Side-chain substitutions in an antibody Fv designed against a Bacillales cytoplasmic protein

The target was a cytoplasmic protein from Bacillales, or possibly one domain of it: MIKKQAILLNQCVAQVKGNVVSDMDGEKVMLSIKNGKYYNLGKMGGVIWELIEKPISVTELVTTLISEYEVEQLQCEGQVLSFLEMLLEEELVEVK

The starting Fv comprised heavy (HC) and light (LC) variable domains, each numbered sequentially: VH: EVQLVESGAEVKKPGSSVKVSCKASGGTFLDYTFSWVRQAPGQGLEWMGRIFPFLGFARYAQKFQGRVTITADESTSTAYMELSSLRSEDTAVYYCARETLIKYDSIIEYWGQGTTVTVSS VL: QSALTQPASVSGSLGQSVTISCTGTSSDIGDDNVVSWYQQHPGKAPNLMIYDTNRPSGVSNRFSGSKSGNTASLTISGLQAEDEADYYCSSEISVNAYVFGGGTKLTVL

Structure prediction before any mutation:
Amino acid sequence: MIKKQAILLNQCVAQVKGNVVSDMDGEKVMLSIKNGKYYNLGKMGGVIWELIEKPISVTELVTTLISEYEVEQLQCEGQVLSFLEMLLEEELVEVK
Amino acid sequence: EVQLVESGAEVKKPGSSVKVSCKASGGTFLDYTFSWVRQAPGQGLEWMGRIFPFLGFARYAQKFQGRVTITADESTSTAYMELSSLRSEDTAVYYCARETLIKYDSIIEYWGQGTTVTVSS
Amino acid sequence: QSALTQPASVSGSLGQSVTISCTGTSSDIGDDNVVSWYQQHPGKAPNLMIYDTNRPSGVSNRFSGSKSGNTASLTISGLQAEDEADYYCSSEISVNAYVFGGGTKLTVL
Repeated sequence: MIKKQAILLNQCVAQVKGNVVSDMDGEKVMLSIKNGKYYNLGKMGGVIWELIEKPISVTELVTTLISEYEVEQLQCEGQVLSFLEMLLEEELVEVK
Repeated sequence: EVQLVESGAEVKKPGSSVKVSCKASGGTFLDYTFSWVRQAPGQGLEWMGRIFPFLGFARYAQKFQGRVTITADESTSTAYMELSSLRSEDTAVYYCARETLIKYDSIIEYWGQGTTVTVSS
Repeated sequence: QSALTQPASVSGSLGQSVTISCTGTSSDIGDDNVVSWYQQHPGKAPNLMIYDTNRPSGVSNRFSGSKSGNTASLTISGLQAEDEADYYCSSEISVNAYVFGGGTKLTVL
């Protein structure tokens, strides 16, 4: 049974390096050599992936997203945190 | 008014696939997560997976990993669930459901009317 | 098998109160997890009755939710005939695991 994990809004996240990423019709597909898996990040997941190339706080990441896209802040925060937690479980991101 | 309207009942043969649609209204489609939950005759509720339409990303219950695909189309405000390699034990009512976040925990708030899928030879 | 344990059935007389329990692990219920309760009449979709200790708009104040340790409880006071239904608890354990209890059939005597 997988335990629920949380990343806090004031924490910074960044890409774990060494993954191969391709842009396929505006969606990002990632190969993790370490995990031996492919991940389809999609369009918005790809945007988030680019924004976390260098350490960025979750708050700043959300602020950037709602400045560019029509999405309500609380829902954006929740969905971004859920996405980052999934990436953390797969060891694709790190909390700094 | 929130509404989730599912596609009609299906009768399928073992080994085939079924794709159920769920058209959502009464809110901004990208603000919400959508779940699929099934209920076999006389049985309880079983969560299958979810999609985050804003992210374009889906997650699946381990039991269904590899057989289920959940997608969304923002332009039509419609979520889809496709279940492949059907077996008789997949006979069930399939519900779509809209989730909302309560302090970063997700709850299922609204349910579609259910789609009956019957798998028989 | 469900990770959340509910009694298979409970019963109560008109006008009385009943409590339906939902027990899990500390990771399923105990900490800050929001436990939700659903009512399902035969042939109908489930309906949200309680999330944590809150009622959605339109749900009677005869329904209340509570949690103690690893057990969440749904209490229905002033039982009415229409309360006869199946009741399910649920909790989001992770992004991959949203679980339901096995369900409880409430009979109103």

All structures and binding effects were predicted by computation, and none was measured experimentally.

The binder bearing LC isoleucine 93 to valine was predicted to engage the target about as tightly as the starting design. In CDR-L3, the isoleucine had rested against target Met1, whereas the shorter valine found no lasting contact. The Met1 contact therefore appeared dispensable, and the starting design remained the running best.

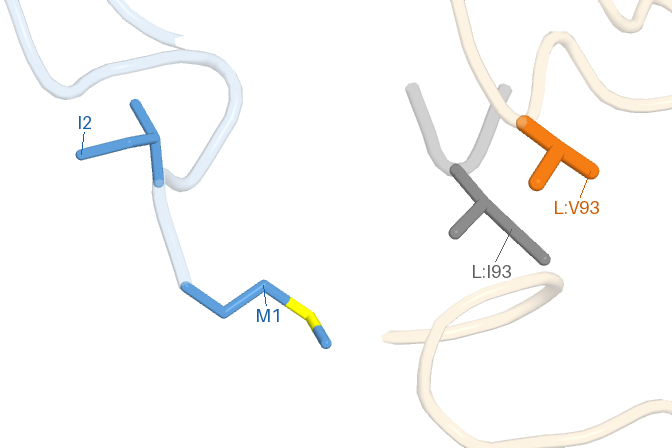
LC isoleucine 93 to valine near target Met1 and Ile2, with the old side chain in gray, the new in orange and target residues in blue. These views use one predicted model apiece and draw its polar contacts as dashes; a bond that most other predictions lack is treated as absent in the text.

Changing HC phenylalanine 54 to threonine greatly weakened predicted binding. The CDR-H2 ring had lain against target Met44, Tyr69, Val71 and Gln79, a mostly hydrophobic patch. Threonine could not be placed reliably, but a small polar side chain would presumably cover this surface poorly. Phenylalanine was retained.

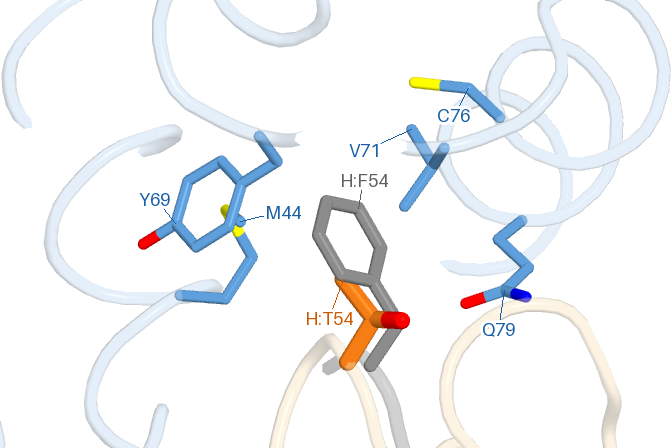
HC phenylalanine 54 to threonine, with target Met44, Tyr69, Val71 and Gln79.

Relative to the running best, LC isoleucine 93 to leucine made little difference to the modelled association and was not adopted. Leucine gave up the packing on target Met1 and only grazed Lys3, again suggesting that this position contributed little.

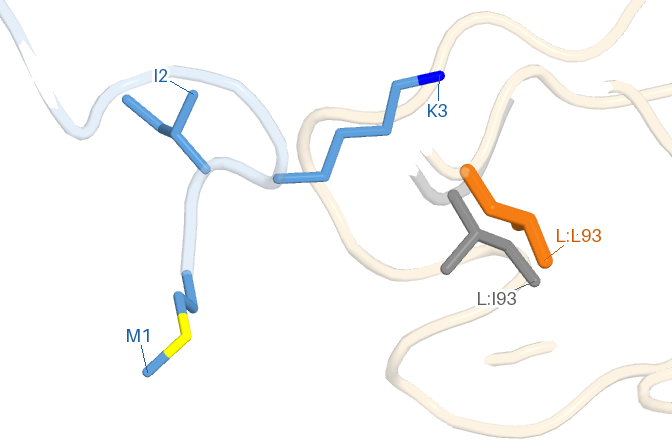
LC isoleucine 93 to leucine, with target Met1, Ile2 and Lys3.

With HC threonine 100 to valine, the modelled complex seemed about as tightly bound, and threonine stayed. Both side chains at this CDR-H3 position merely brushed target Gln75. The hydrogen bond from HC Tyr104 to target Glu77 disappeared without evident cost.

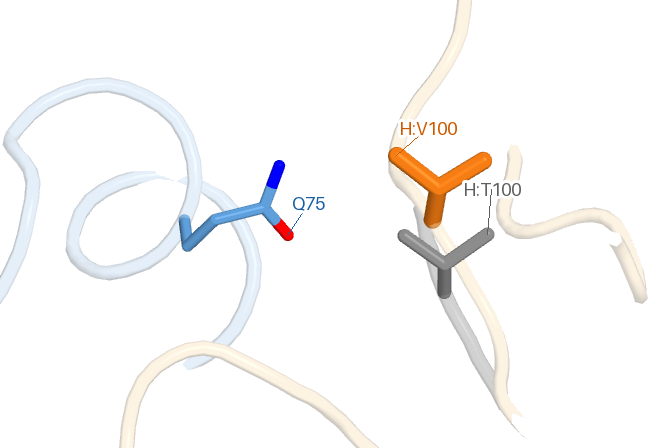
HC threonine 100 to valine beside target Gln75.

The variant carrying LC glutamate 92 to serine was expected to hold the target about as firmly as the running best, which stood. The CDR-L3 glutamate had only skimmed target Lys4, so its charge probably added little, and serine made no persistent contact. The bond between HC Tyr104 and target Glu77 was again lost.

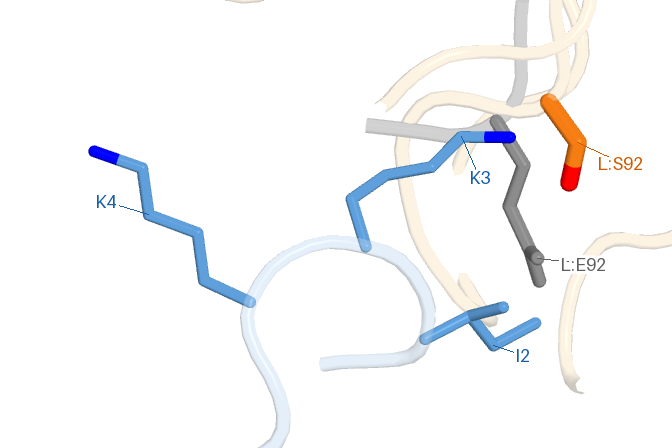
LC glutamate 92 to serine, with target Ile2, Lys3 and Lys4.

The consequence of HC serine 106 to proline was stronger predicted binding, and this variant became the running best. Neither residue touched the target consistently, and LC Val95 lost its packing on target Ser82, so the contacts did not explain the gain. Proline restricts the backbone and may have steadied CDR-H3 in a favorable shape.

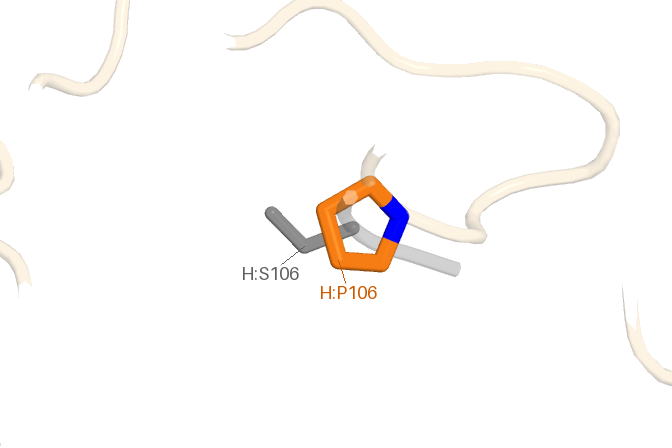
HC serine 106 to proline, with no target residue close enough to be drawn.

Compared with the running best, HC tyrosine 104 to asparagine weakened the computed association and was set aside. The CDR-H3 tyrosine had packed against target Leu74, Gly78 and Leu81 and hydrogen-bonded to Glu77, whereas asparagine scarcely reached Gln5. Since earlier variants had shed that hydrogen bond harmlessly, the lost ring packing along the helix was the likelier cause.

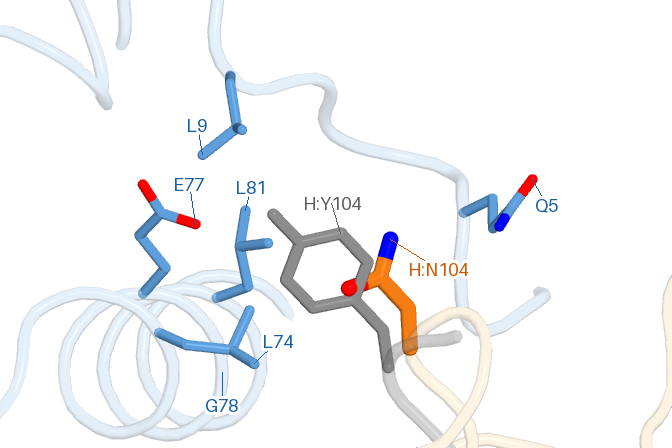
HC tyrosine 104 to asparagine, with target Gln5, Leu74, Glu77, Gly78 and Leu81.

With HC leucine 101 to tyrosine, the modelled complex seemed more tightly bound, and the substitution was carried forward alongside HC Pro106. Leucine in CDR-H3 had met only target Gly78. Tyrosine spanned Gln75, Gly78 and Gln79, and its backbone hydrogen-bonded to Gln75. Glycine leaves an open spot on a helix, which a flat ring may cover particularly well. Elsewhere, LC Glu92 gained packing on target Lys4, while HC Tyr104 lost its contact with target Leu74 and its bond to Glu77.

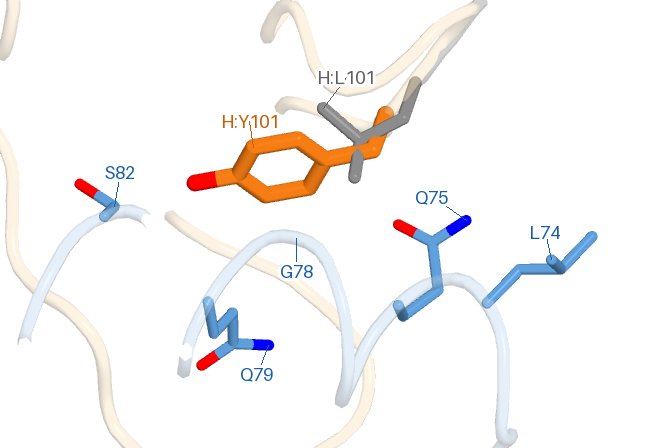
HC leucine 101 to tyrosine, with target Gln75, Gly78 and Gln79.

The binder bearing HC phenylalanine 54 to tyrosine was predicted to engage the target far less tightly than the running best and was discarded. The ring still met target Met44, Tyr69 and Val71 but no longer Leu65, which phenylalanine reached in this background. The backbone bond from HC Tyr101 to target Gln75 also vanished. The added hydroxyl may have been too polar or bulky for the patch, shifting the binder.

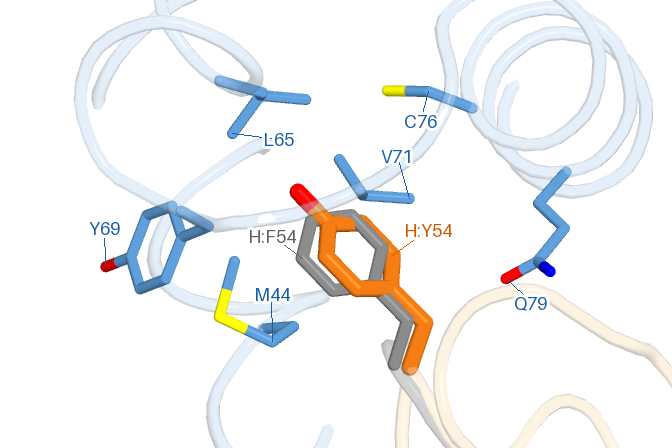
HC phenylalanine 54 to tyrosine, with target Met44, Leu65, Tyr69 and Val71.

Changing HC phenylalanine 57 to tyrosine roughly preserved predicted binding, leaving the running best in place. This CDR-H2 ring kept target Met86 but lost Phe83, and a backbone-to-backbone hydrogen bond between HC Leu55 and target Gly45 disappeared. A hydroxyl was apparently easier to accommodate here than at HC position 54.

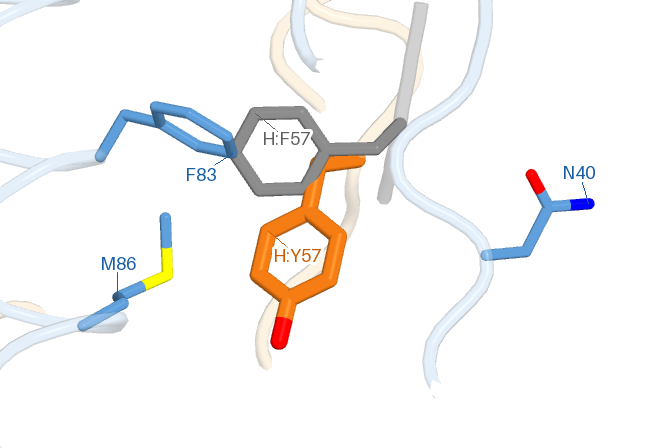
HC phenylalanine 57 to tyrosine, with target Asn40, Phe83 and Met86.

Relative to the running best, HC tyrosine 101 to isoleucine sharply weakened the computed association, so tyrosine stayed. Isoleucine touched only target Gly78, forfeiting the packing on Gln75 and Gln79 and the backbone hydrogen bond. LC Glu92 and LC Val95 also lost target Lys4, and the latter lost Ile2. Like leucine, isoleucine seemed unable to span the helix as the ring did.

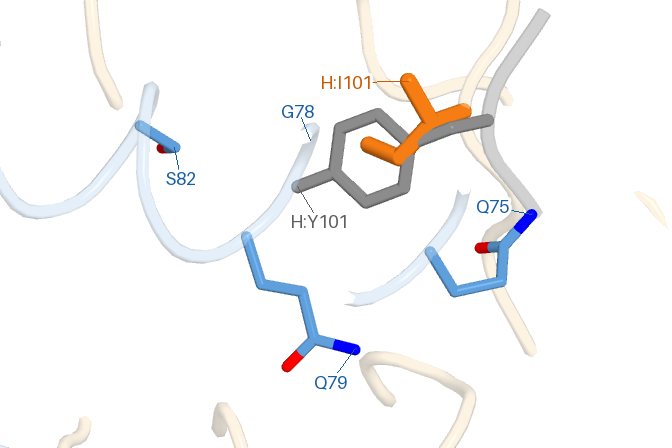
HC tyrosine 101 to isoleucine, with target Gln75, Gly78 and Gln79.

With HC leucine 55 to phenylalanine, the modelled complex appeared about as tightly bound, and leucine was kept. In CDR-H2, the ring retained target Gln79 and Phe83 and added Met44, Ile48 and Val80, while HC Tyr101 gained a hydrogen bond to target Ser82. The backbone bond to target Gly45 was lost, perhaps offsetting these additions.

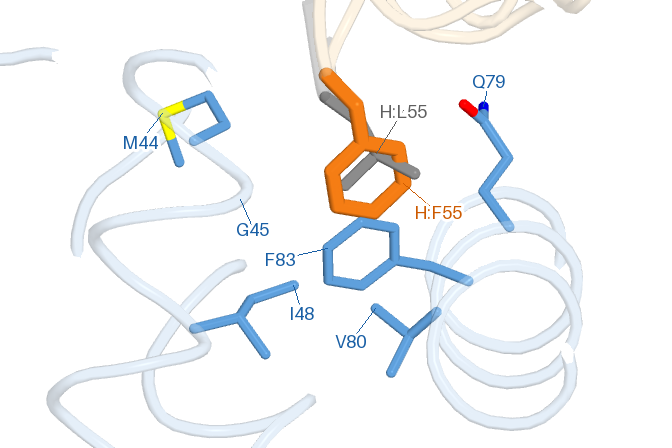
HC leucine 55 to phenylalanine, with target Met44, Gly45, Ile48, Gln79, Val80 and Phe83.

The variant carrying HC phenylalanine 54 to threonine, now alongside HC Tyr101 and HC Pro106, was predicted to bind far less tightly than the running best and was rejected. Phenylalanine had contacted target Met44, Leu65, Tyr69 and Val71, while the placement of threonine was again uncertain. The gains in CDR-H3 evidently had not made this ring expendable.

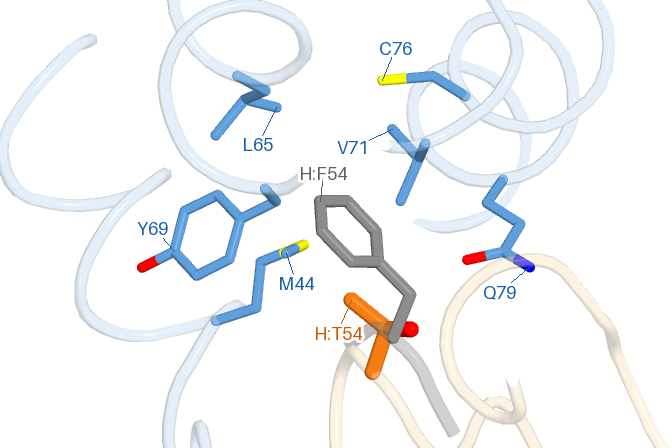
HC phenylalanine 54 to threonine, with target Met44, Leu65, Tyr69 and Val71.

The consequence of LC alanine 97 to isoleucine was strengthened predicted binding, making this variant the running best. Neither side chain in CDR-L3 made a stable contact with the target. However, HC Thr33 gained packing on target Gln79 and HC Tyr101 a hydrogen bond to target Ser82, while LC Val95 lost target Ile2. The larger side chain may have acted indirectly, adjusting how the binder's loops sat together.

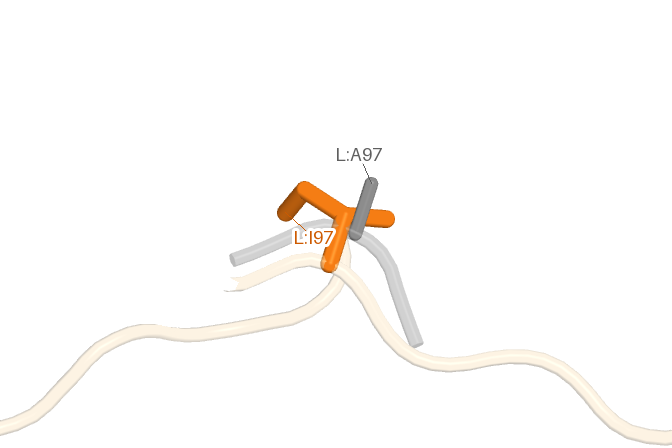
LC alanine 97 to isoleucine, with no target residue close enough to be drawn.

Compared with the running best, HC aspartate 31 to asparagine left the computed association essentially unaltered and was not carried forward. Both CDR-H1 residues hydrogen-bonded to the backbone of target Glu72, suggesting that the charge was unnecessary. Asparagine exchanged a backbone bond to target Gln79 for packing on Val71, Glu72 and Gln75. LC Asn96 gained packing on target Ser82, and LC Val95 lost target Lys4.

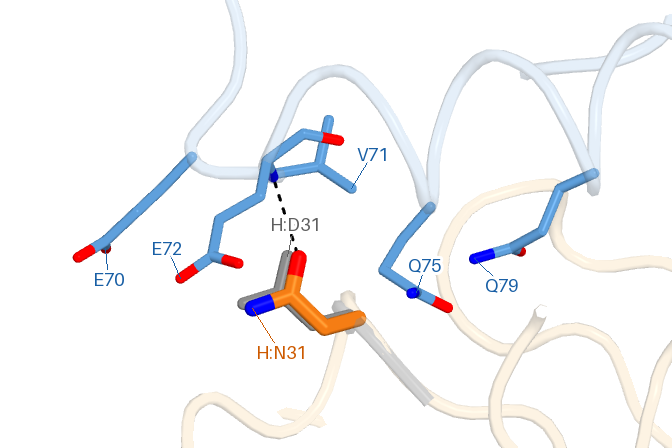
HC aspartate 31 to asparagine, with target Val71, Glu72, Gln75 and Gln79.

The best design overall combined HC serine 106 to proline, HC leucine 101 to tyrosine and LC alanine 97 to isoleucine. It was predicted to bind far better than the starting design, with an interface modelled at moderate confidence.

Its sequence was: VH: EVQLVESGAEVKKPGSSVKVSCKASGGTFLDYTFSWVRQAPGQGLEWMGRIFPFLGFARYAQKFQGRVTITADESTSTAYMELSSLRSEDTAVYYCARETYIKYDPIIEYWGQGTTVTVSS VL: QSALTQPASVSGSLGQSVTISCTGTSSDIGDDNVVSWYQQHPGKAPNLMIYDTNRPSGVSNRFSGSKSGNTASLTISGLQAEDEADYYCSSEISVNIYVFGGGTKLTVL

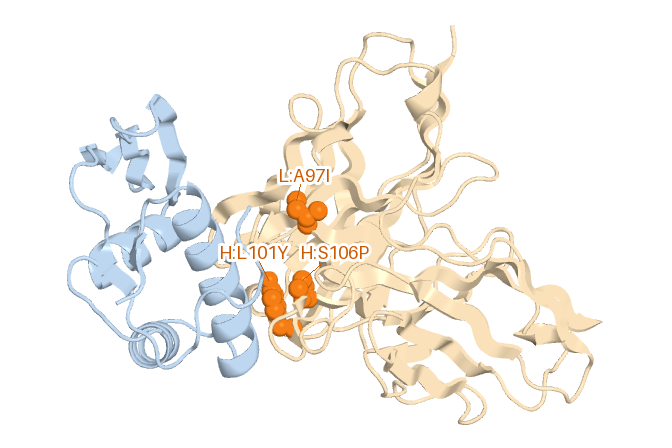
The final complex, with the target in pale blue, the binder in pale orange and side chains differing from the start as orange spheres.

Taken together, the predictions favored three aromatic anchors: HC Phe54 on the patch formed by target Met44, Tyr69 and Val71, HC Tyr101 across the target helix from Gln75 to Ser82, and HC Tyr104 beside target Glu77 and Leu81. They also favored HC Pro106 and LC Ile97, probably as indirect support. Near target Phe83 and Met86, HC position 55 accepted leucine or phenylalanine and HC position 57 phenylalanine or tyrosine, while the substitutions tried at HC positions 31 and 100 and LC positions 92 and 93 mattered little. The predictions disfavored small polar replacements at HC positions 54 and 104, branched aliphatic side chains at HC position 101, and even a single added hydroxyl on HC Phe54.